Design review of a minibinder against a Flavobacteriaceae helix-turn-helix transcriptional regulator

The starting design was a 76-residue helical minibinder that lay against its target, a helix-turn-helix transcriptional regulator from Flavobacteriaceae, mainly through its first and third helices. All structures and changes in binding described here were computed, and none was measured.

Target sequence: MTVEDILRRMDIPFKVVKLGEAVLSRELEPKERKELDKEFEKVGFEILQDRNEKLINNIKSLIIDNVYSEEASSEKLSSVLTSRLNYDYSHITHVFTESEGQSIQKFYNAVRIERVKELLDYDDWSIAMIADNLGYSTPAYLSTSFKSATGHTPSEYRKQSGKNRKSLDSI

Starting design: MATIKELKRERRQLRRDWLFYGGANIARELDKGKLGAFPPVPKNRRQKRNALKAIDTAFEIYRVRKAIEKARKAEQ

Predicted structure:
Amino acid sequence: MTVEDILRRMDIPFKVVKLGEAVLSRELEPKERKELDKEFEKVGFEILQDRNEKLINNIKSLIIDNVYSEEASSEKLSSVLTSRLNYDYSHITHVFTESEGQSIQKFYNAVRIERVKELLDYDDWSIAMIADNLGYSTPAYLSTSFKSATGHTPSEYRKQSGKNRKSLDSI
Amino acid sequence: MATIKELKRERRQLRRDWLFYGGANIARELDKGKLGAFPPVPKNRRQKRNALKAIDTAFEIYRVRKAIEKARKAEQ
Repeated sequence: MTVEDILRRMDIPFKVVKLGEAVLSRELEPKERKELDKEFEKVGFEILQDRNEKLINNIKSLIIDNVYSEEASSEKLSSVLTSRLNYDYSHITHVFTESEGQSIQKFYNAVRIERVKELLDYDDWSIAMIADNLGYSTPAYLSTSFKSATGHTPSEYRKQSGKNRKSLDSI
Repeated sequence: MATIKELKRERRQLRRDWLFYGGANIARELDKGKLGAFPPVPKNRRQKRNALKAIDTAFEIYRVRKAIEKARKAEQ
């Protein structure tokens, strides 16, 4: 329901409607004013909900693009998000966790683990190269994170992947 | 008839969608042995929608993978 729909439904003529304001063709009676205020509060709430959904979608897209970039990432995830989204990190984190039910870091780590699986299938990618490309501080940290997520070390996964490459490509 | 190149491009896009909908996190919860609790109970409408889309996308990825296998055999 848009601001224009509200005004038309209430039979209030207007000249210009844009986000956050409307230029009306006549003055409002007190009763009309109260009803209009009530309807505008509802639309303002709906606009805020849509903005938060767009923010969350942008966060996810930026994370996925960052992880799948062919160039090694030297920038912290928090810096990537704050510089691109123009919100402070505490706000980004709060909205994401409230809506998604999990942290940005948990989402980011899950995406990185899936990329590690793909890169382990390449014979010319060492564990150290993968860690550097995806922003893991050390190969040991990558190995610990990967084992926690998958139950296997990267070396174990690569060995199994070599035997069952087709089945590991299923997802 | 779709080519192997076209099918691989479709799979790549489907994997991006699957990740976007949280499919990787869902798969990890299933691997931890929480059978029958799929997905972890969604707490809001967005979570429910995304879980369903992640599942649908995983099925599409599976179908595309099988199409690639079939196309590779036909080219042999």

On the binder's first helix, Arg16, Leu19 and Phe20 rested on a target surface that included Ile64, Tyr68 and Val111, while Arg15 paired with target Glu114. On its third helix, Arg46 and Arg49 formed salt bridges to target Glu53. Between them, binder Asn25 touched target Gln102. Each trial edited the working design, meaning the best one so far, and was compared with it.

Trial 1. With valine in place of Leu19 and phenylalanine in place of Tyr21, both in the first helix, predicted binding went down sharply. No reliable complex emerged. Leu19 had packed against target Tyr68, Val111 and Glu114, whereas Tyr21 only grazed target Lys60. Valine is shorter and less suited to a helix, making it the likelier cause, though the edits were not separated.

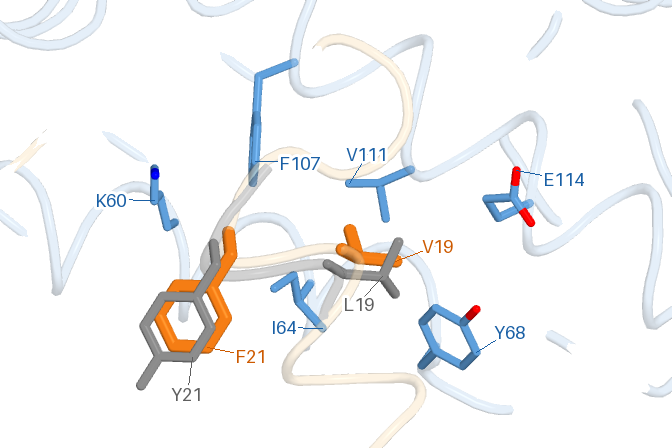
Valine for Leu19 and phenylalanine for Tyr21, laid onto the earlier pose near target Lys60, Tyr68, Val111 and Glu114, with old side chains gray, new ones orange and target residues blue. In every panel, a dashed line is a polar contact in that particular model; the text goes by what most predictions agree on, which may be fewer bonds.

Trial 2. What lysine in place of Arg16 and arginine in place of Asp31 did to predicted binding was strengthen it. Arg16 had packed on target Ile64 and paired with Asp65; lysine gave up the salt bridge but lay against both Ile64 and Tyr68. In the second helix, Asp31 had made no lasting contact, and arginine brushed target Ala149 and Asp169. Binder Arg28 also gained a hydrogen bond to target Gln102. Either edit could have helped, and both entered the working design.

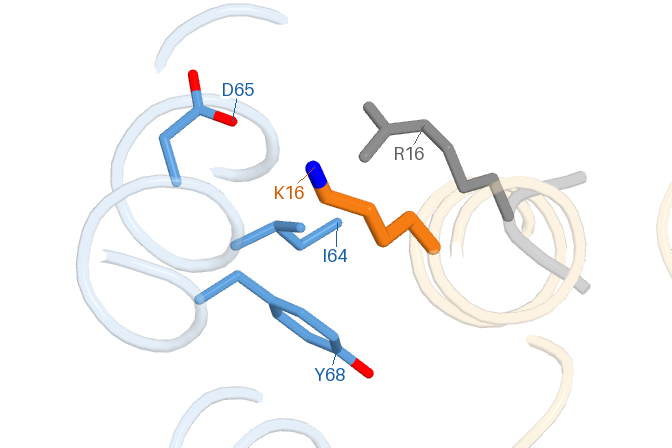
Lysine for Arg16, with target Ile64, Asp65 and Tyr68.

Trial 3. The computed affinity of the variant with tryptophan in place of Arg46 and lysine in place of Arg49 came out far behind. The binder found no dependable placement. Arg46 had bridged target Glu53 and Glu100, hydrogen-bonded to Asn57 and packed on Ile56, while Arg49 also paired with Glu53. Lysine kept its charge, but a bulky, neutral tryptophan could form no salt bridge, which probably mattered more.

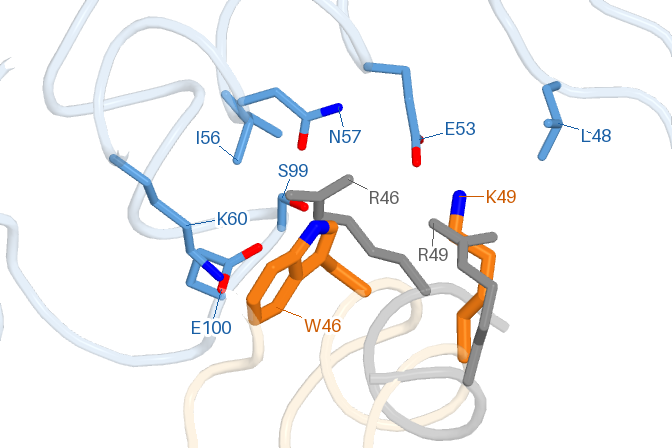
Tryptophan for Arg46 and lysine for Arg49, laid onto the earlier pose near target Glu53, Ile56, Asn57 and Glu100.

Trial 4. Glutamate in place of Arg12 and leucine in place of Arg15 made the binder's predicted hold much worse. In the first helix, Arg12 had packed on target Tyr68, paired with Glu118 and hydrogen-bonded to Tyr122, despite lying near the positive Arg115. Glutamate kept Tyr68 and paired with Arg115 but lost the other partners. Leu15 packed on target Glu118, where Arg15 had by then been making only glancing contacts nearby. The binder shifted and lost its contacts with target Gln102 and Ser99.

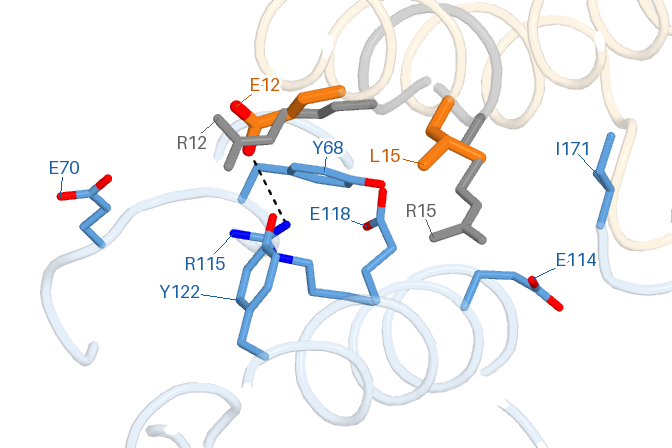
Glutamate for Arg12 and leucine for Arg15, with target Tyr68, Arg115, Glu118 and Tyr122.

Trial 5. Incorporating leucine in place of Arg28 and glutamate in place of Arg46 greatly reduced predicted affinity. The complex could not be modelled with confidence. Leucine could not supply Arg28's hydrogen bond to target Gln102, and glutamate would have put a negative charge between target Glu53 and Glu100, where repulsion was a plausible penalty.

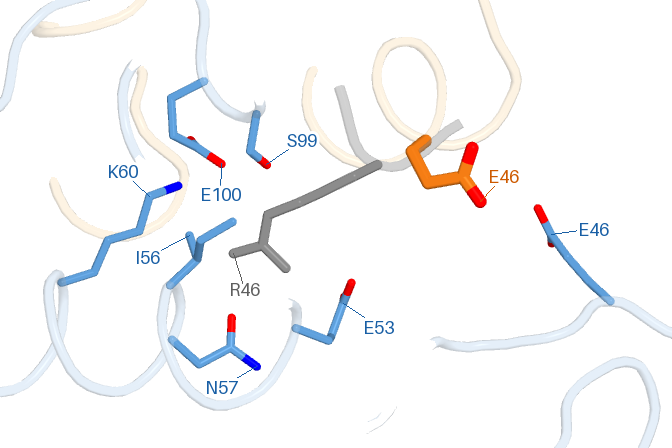
Glutamate for binder Arg46, laid onto the earlier pose near target Glu53, Asn57, Lys60 and Glu100.

Trial 6. With methionine in place of both Ile61 and Glu69, in the third helix, predicted binding stayed about level. Met61 packed on target Ile171 as isoleucine had, apparently an even exchange of nonpolar side chains. Glu69 had only skimmed target Lys163 and Asn164, and Met69 found no regular partner. Neither edit was kept.

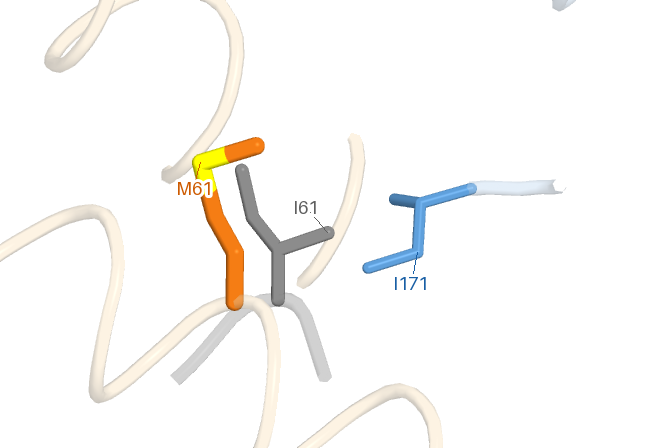
Methionine for Ile61, with target Ile171.

Trial 7. What glutamate in place of Arg12 and glutamine in place of Arg28 did to predicted binding was weaken it severely. No credible pose remained. Glutamine could in principle have hydrogen-bonded to target Gln102 as Arg28 did, so suspicion fell more on the charge reversal at binder position 12, beside target Glu118.

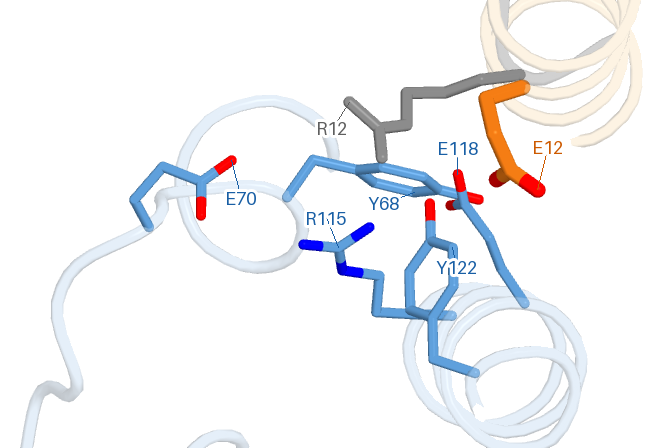
Glutamate for Arg12, laid onto the earlier pose near target Tyr68, Arg115, Glu118 and Tyr122.

Trial 8. The modelled affinity of the variant with aspartate in place of Arg28 and serine in place of Arg65 came out ahead. Position 28, in the second helix, traded its hydrogen bond to target Gln102 for a salt bridge with Lys106. In the third helix, Arg65 had pressed against target Arg165, like charge on like, and serine withdrew from that contact. Binder Arg15 gained a salt bridge to target Asp169, while binder Ile61 stopped packing on target Ile171. Better charge matching at either site could explain the gain, and both edits joined the working design.

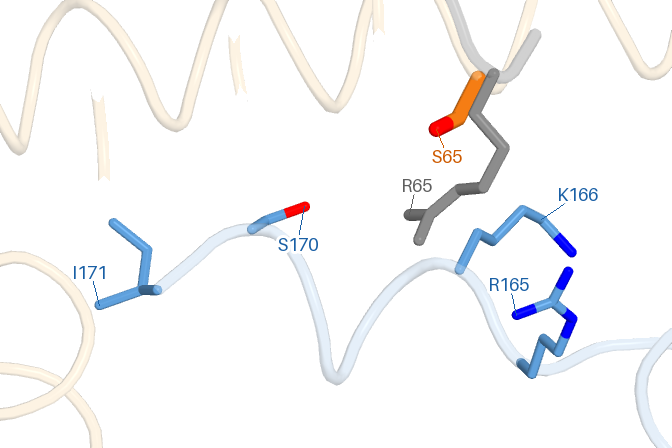
Serine for Arg65, with target Arg165, Lys166, Ser170 and Ile171.

Trial 9. Glutamate in place of Arg12 and methionine in place of Arg46 made the design bind far worse in the prediction. It had no trustworthy pose. Methionine offered a long chain for target Ile56 but no charge for Glu53 or Glu100. Arg12's polar contacts were removed too, so the loss could not be assigned to one site.

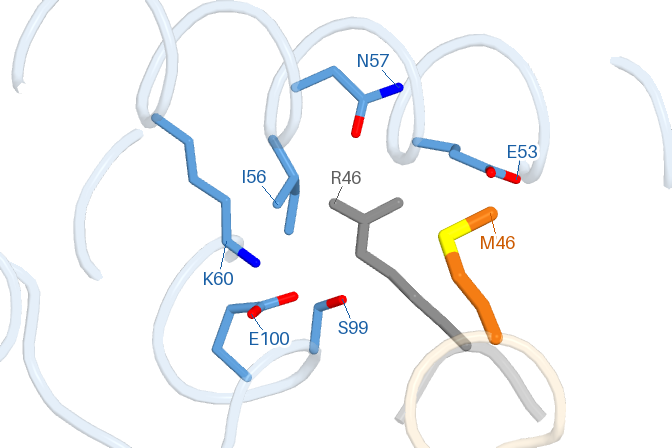
Methionine for Arg46, laid onto the earlier pose near target Glu53, Ile56, Asn57 and Glu100.

Trial 10. Incorporating leucine in place of Trp18 and lysine in place of Arg72 reduced predicted affinity. Trp18, in the first helix, had packed on target Glu114, and the smaller leucine merely grazed Ile171. Lys72, in the third, did not maintain arginine's salt bridge to target Asp121. Binder Arg15 also lost its bridges to target Glu114 and Asp169, and new contacts from binder Ala24 to target Gln102 and Lys106 seemingly did not compensate.

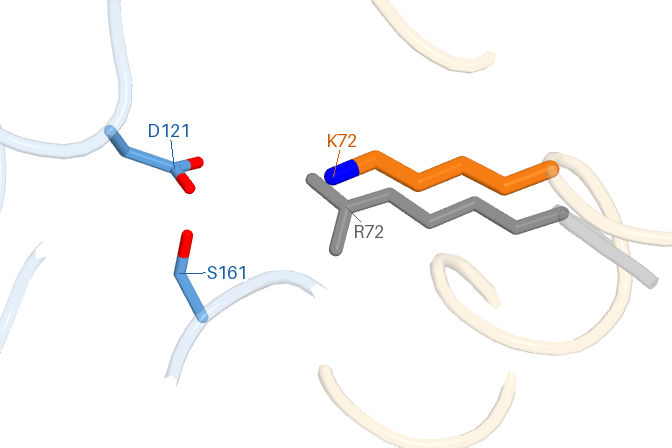
Lysine for Arg72, with target Asp121 and Ser161.

Trial 11. With glutamate in place of Arg12 and lysine in place of Arg72, predicted binding went down. Glu12 again exchanged target Glu118 and Tyr122 for Arg115. Binder Arg15 took up Glu118 and let go of target Asp169, while binder Lys8 and Lys72 both lost the pairing with target Asp121. Arg15's partial substitution for Arg12 may have softened the loss.

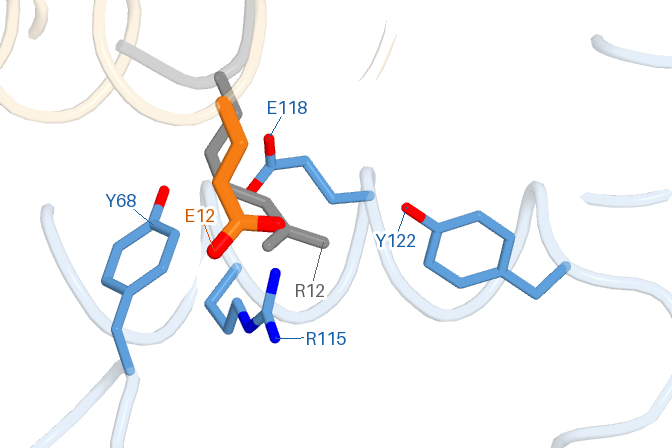
Glutamate for Arg12, with target Tyr68, Arg115, Glu118 and Tyr122.

Trial 12. What glutamate in place of both Arg12 and Lys70 did to computed binding was weaken it greatly. No convincing complex formed. Lys70, in the third helix, had no persistent target contact, which pointed toward the loss of Arg12's bonds to target Glu118 and Tyr122, although an indirect effect of the second charge reversal remained possible.

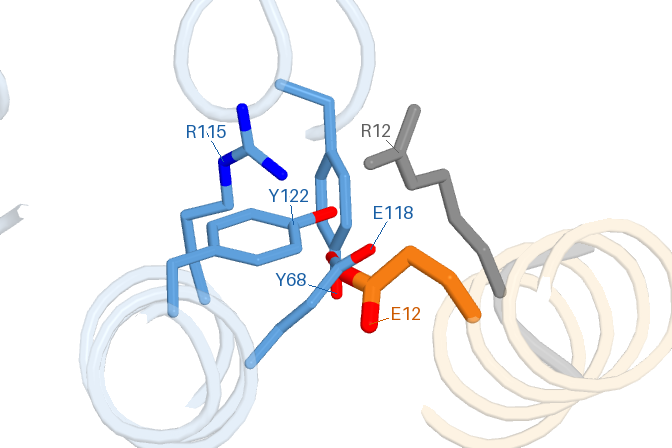
Glutamate for Arg12, laid onto the earlier pose beside target Tyr68, Arg115, Glu118 and Tyr122.

Trial 13. The predicted affinity of the variant with leucine in place of Tyr62 and lysine in place of Arg72 came out roughly even. These third-helix edits gave up packing on target Ser170 and the salt bridge to Asp121, so both contacts appeared dispensable. That suggested the losses in trials 10 and 11 owed more to the edits at Trp18 and Arg12. The working design was unchanged.

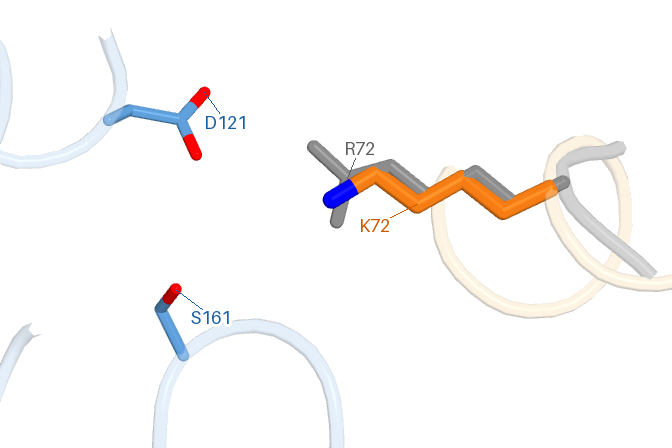
Lysine for Arg72, beside target Asp121 and Ser161.

Trial 14. Leucine in place of Arg11 and glycine in place of Ser65 left the design's predicted binding much the same. Leucine removed a first-helix positive charge near target Arg165 but made no contact of its own, and neither serine nor glycine engaged the target. Relieving a like-charge approach was evidently not always enough, and the edits were dropped.

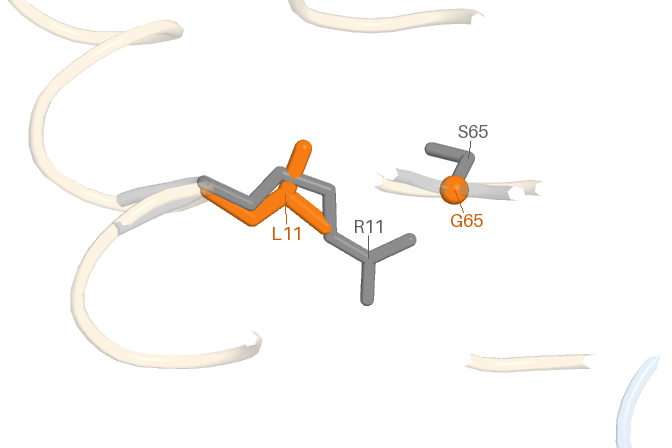
Leucine for Arg11 and glycine for Ser65, with the old binder laid onto the new pose and no target residue close enough to draw.

Trial 15. Incorporating methionine in place of Phe20 and phenylalanine in place of Ile61 cut predicted affinity sharply. Met20 retained the packing on target Asn57, Lys60 and Ile64 and the backbone hydrogen bond to Lys60, and position 61 lost only a faint touch on target Asp169. These local contacts did not explain the drop. The binder shifted, however, breaking the salt bridges from its Arg15 to target Asp169 and its Arg46 to target Glu53.

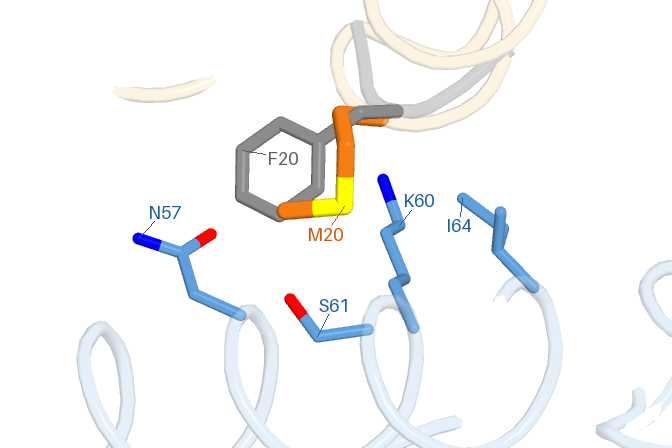
Methionine for Phe20, with target Asn57, Lys60, Ser61 and Ile64.

Trial 16. With phenylalanine in place of Leu19 and glutamate in place of Asn25, modelled binding fell a long way. The ring kept target Val111 and Glu114 but left Tyr68 for Ile64 and Ala110. Asn25 had packed on target Gln102 and hydrogen-bonded to Lys106; glutamate lost both and sat near the negative Glu100. The binder moved and lost the same salt bridges as in trial 15. Extra bulk, repulsion or both could have been responsible.

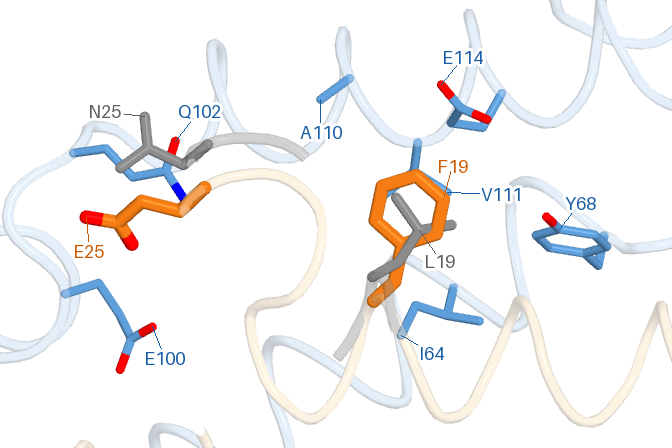
Phenylalanine for Leu19 and glutamate for Asn25, with target Tyr68, Glu100, Gln102, Val111 and Glu114.

Trial 17. What arginine in place of Lys16 and glutamate in place of Arg31 did to predicted binding was weaken it. Arg16 kept the packing on target Ile64 and Tyr68 and regained Asp65. Glu31 lost arginine's hydrogen bond to the backbone of target Ala149 and only brushed Ser167. The pose moved, and binder Arg15 parted from target Glu114. Since position 16 lost no contact, position 31 seemed the likelier cause.

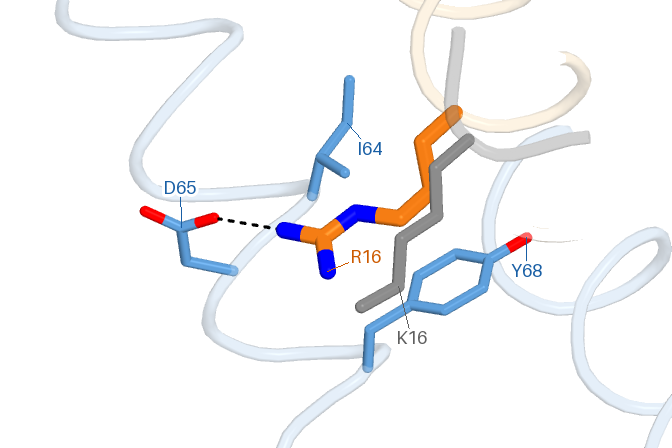
Arginine for Lys16, with target Ile64, Asp65 and Tyr68.

Trial 18. The computed affinity of the variant with glutamate in place of Arg12 and tyrosine in place of Arg15 came out far behind. Glu12 paired with target Arg115 but faced the like charge of Glu118. Tyr15 packed on target Glu118, Arg165 and Leu168 and hydrogen-bonded to Arg165, yet surrendered the salt bridges to Glu114 and Asp169. The binder's bridges to target Asp121 and Lys106 also disappeared. New packing apparently could not replace the charge pairing.

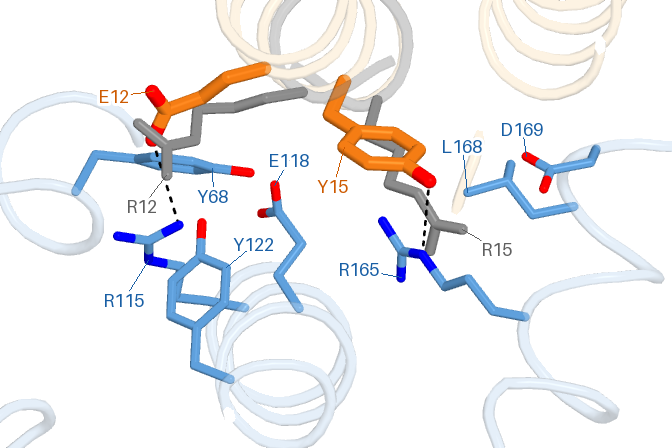
Tyrosine for Arg15 and glutamate for Arg12, with target Arg115, Glu118, Arg165, Leu168 and Asp169.

The best design overall was the one from trial 8, with lysine in place of Arg16, aspartate in place of Arg28, arginine in place of Asp31 and serine in place of Arg65. It was predicted to bind far better than the start, through a confidently modelled interface.

Final design: MATIKELKRERRQLRKDWLFYGGANIADELRKGKLGAFPPVPKNRRQKRNALKAIDTAFEIYRVSKAIEKARKAEQ

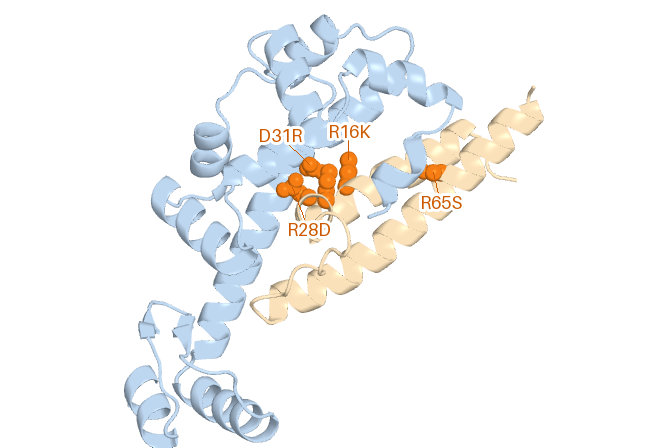
The whole final complex, with the target pale blue, the binder pale orange and side chains that differ from the start as orange spheres.

Because edits came in pairs, preferences at single positions remained inferences. The predictions favored arginines facing the target's acidic patches: binder Arg12 at Glu118 and Tyr122, Arg15 at Glu114 and Asp169, and Arg46, supported by Arg49, at Glu53 and Glu100. They favored keeping binder Leu19, Phe20 and Trp18 for packing, with a medium-sized aliphatic chain at 19 and Lys16 lying along target Ile64 and Tyr68. On the second helix they favored a neutral, polar Asn25, an acidic residue at 28 for target Lys106, and arginine at 31 for the backbone of target Ala149. A small, uncharged residue suited binder position 65 near target Arg165, while positions 11, 62, 69 and 72 appeared tolerant. The changes to avoid, by these predictions, were glutamate at binder position 12, loss of the positive charge at 46, and smaller or bulkier replacements for Leu19, since every variant carrying one of them fared worse.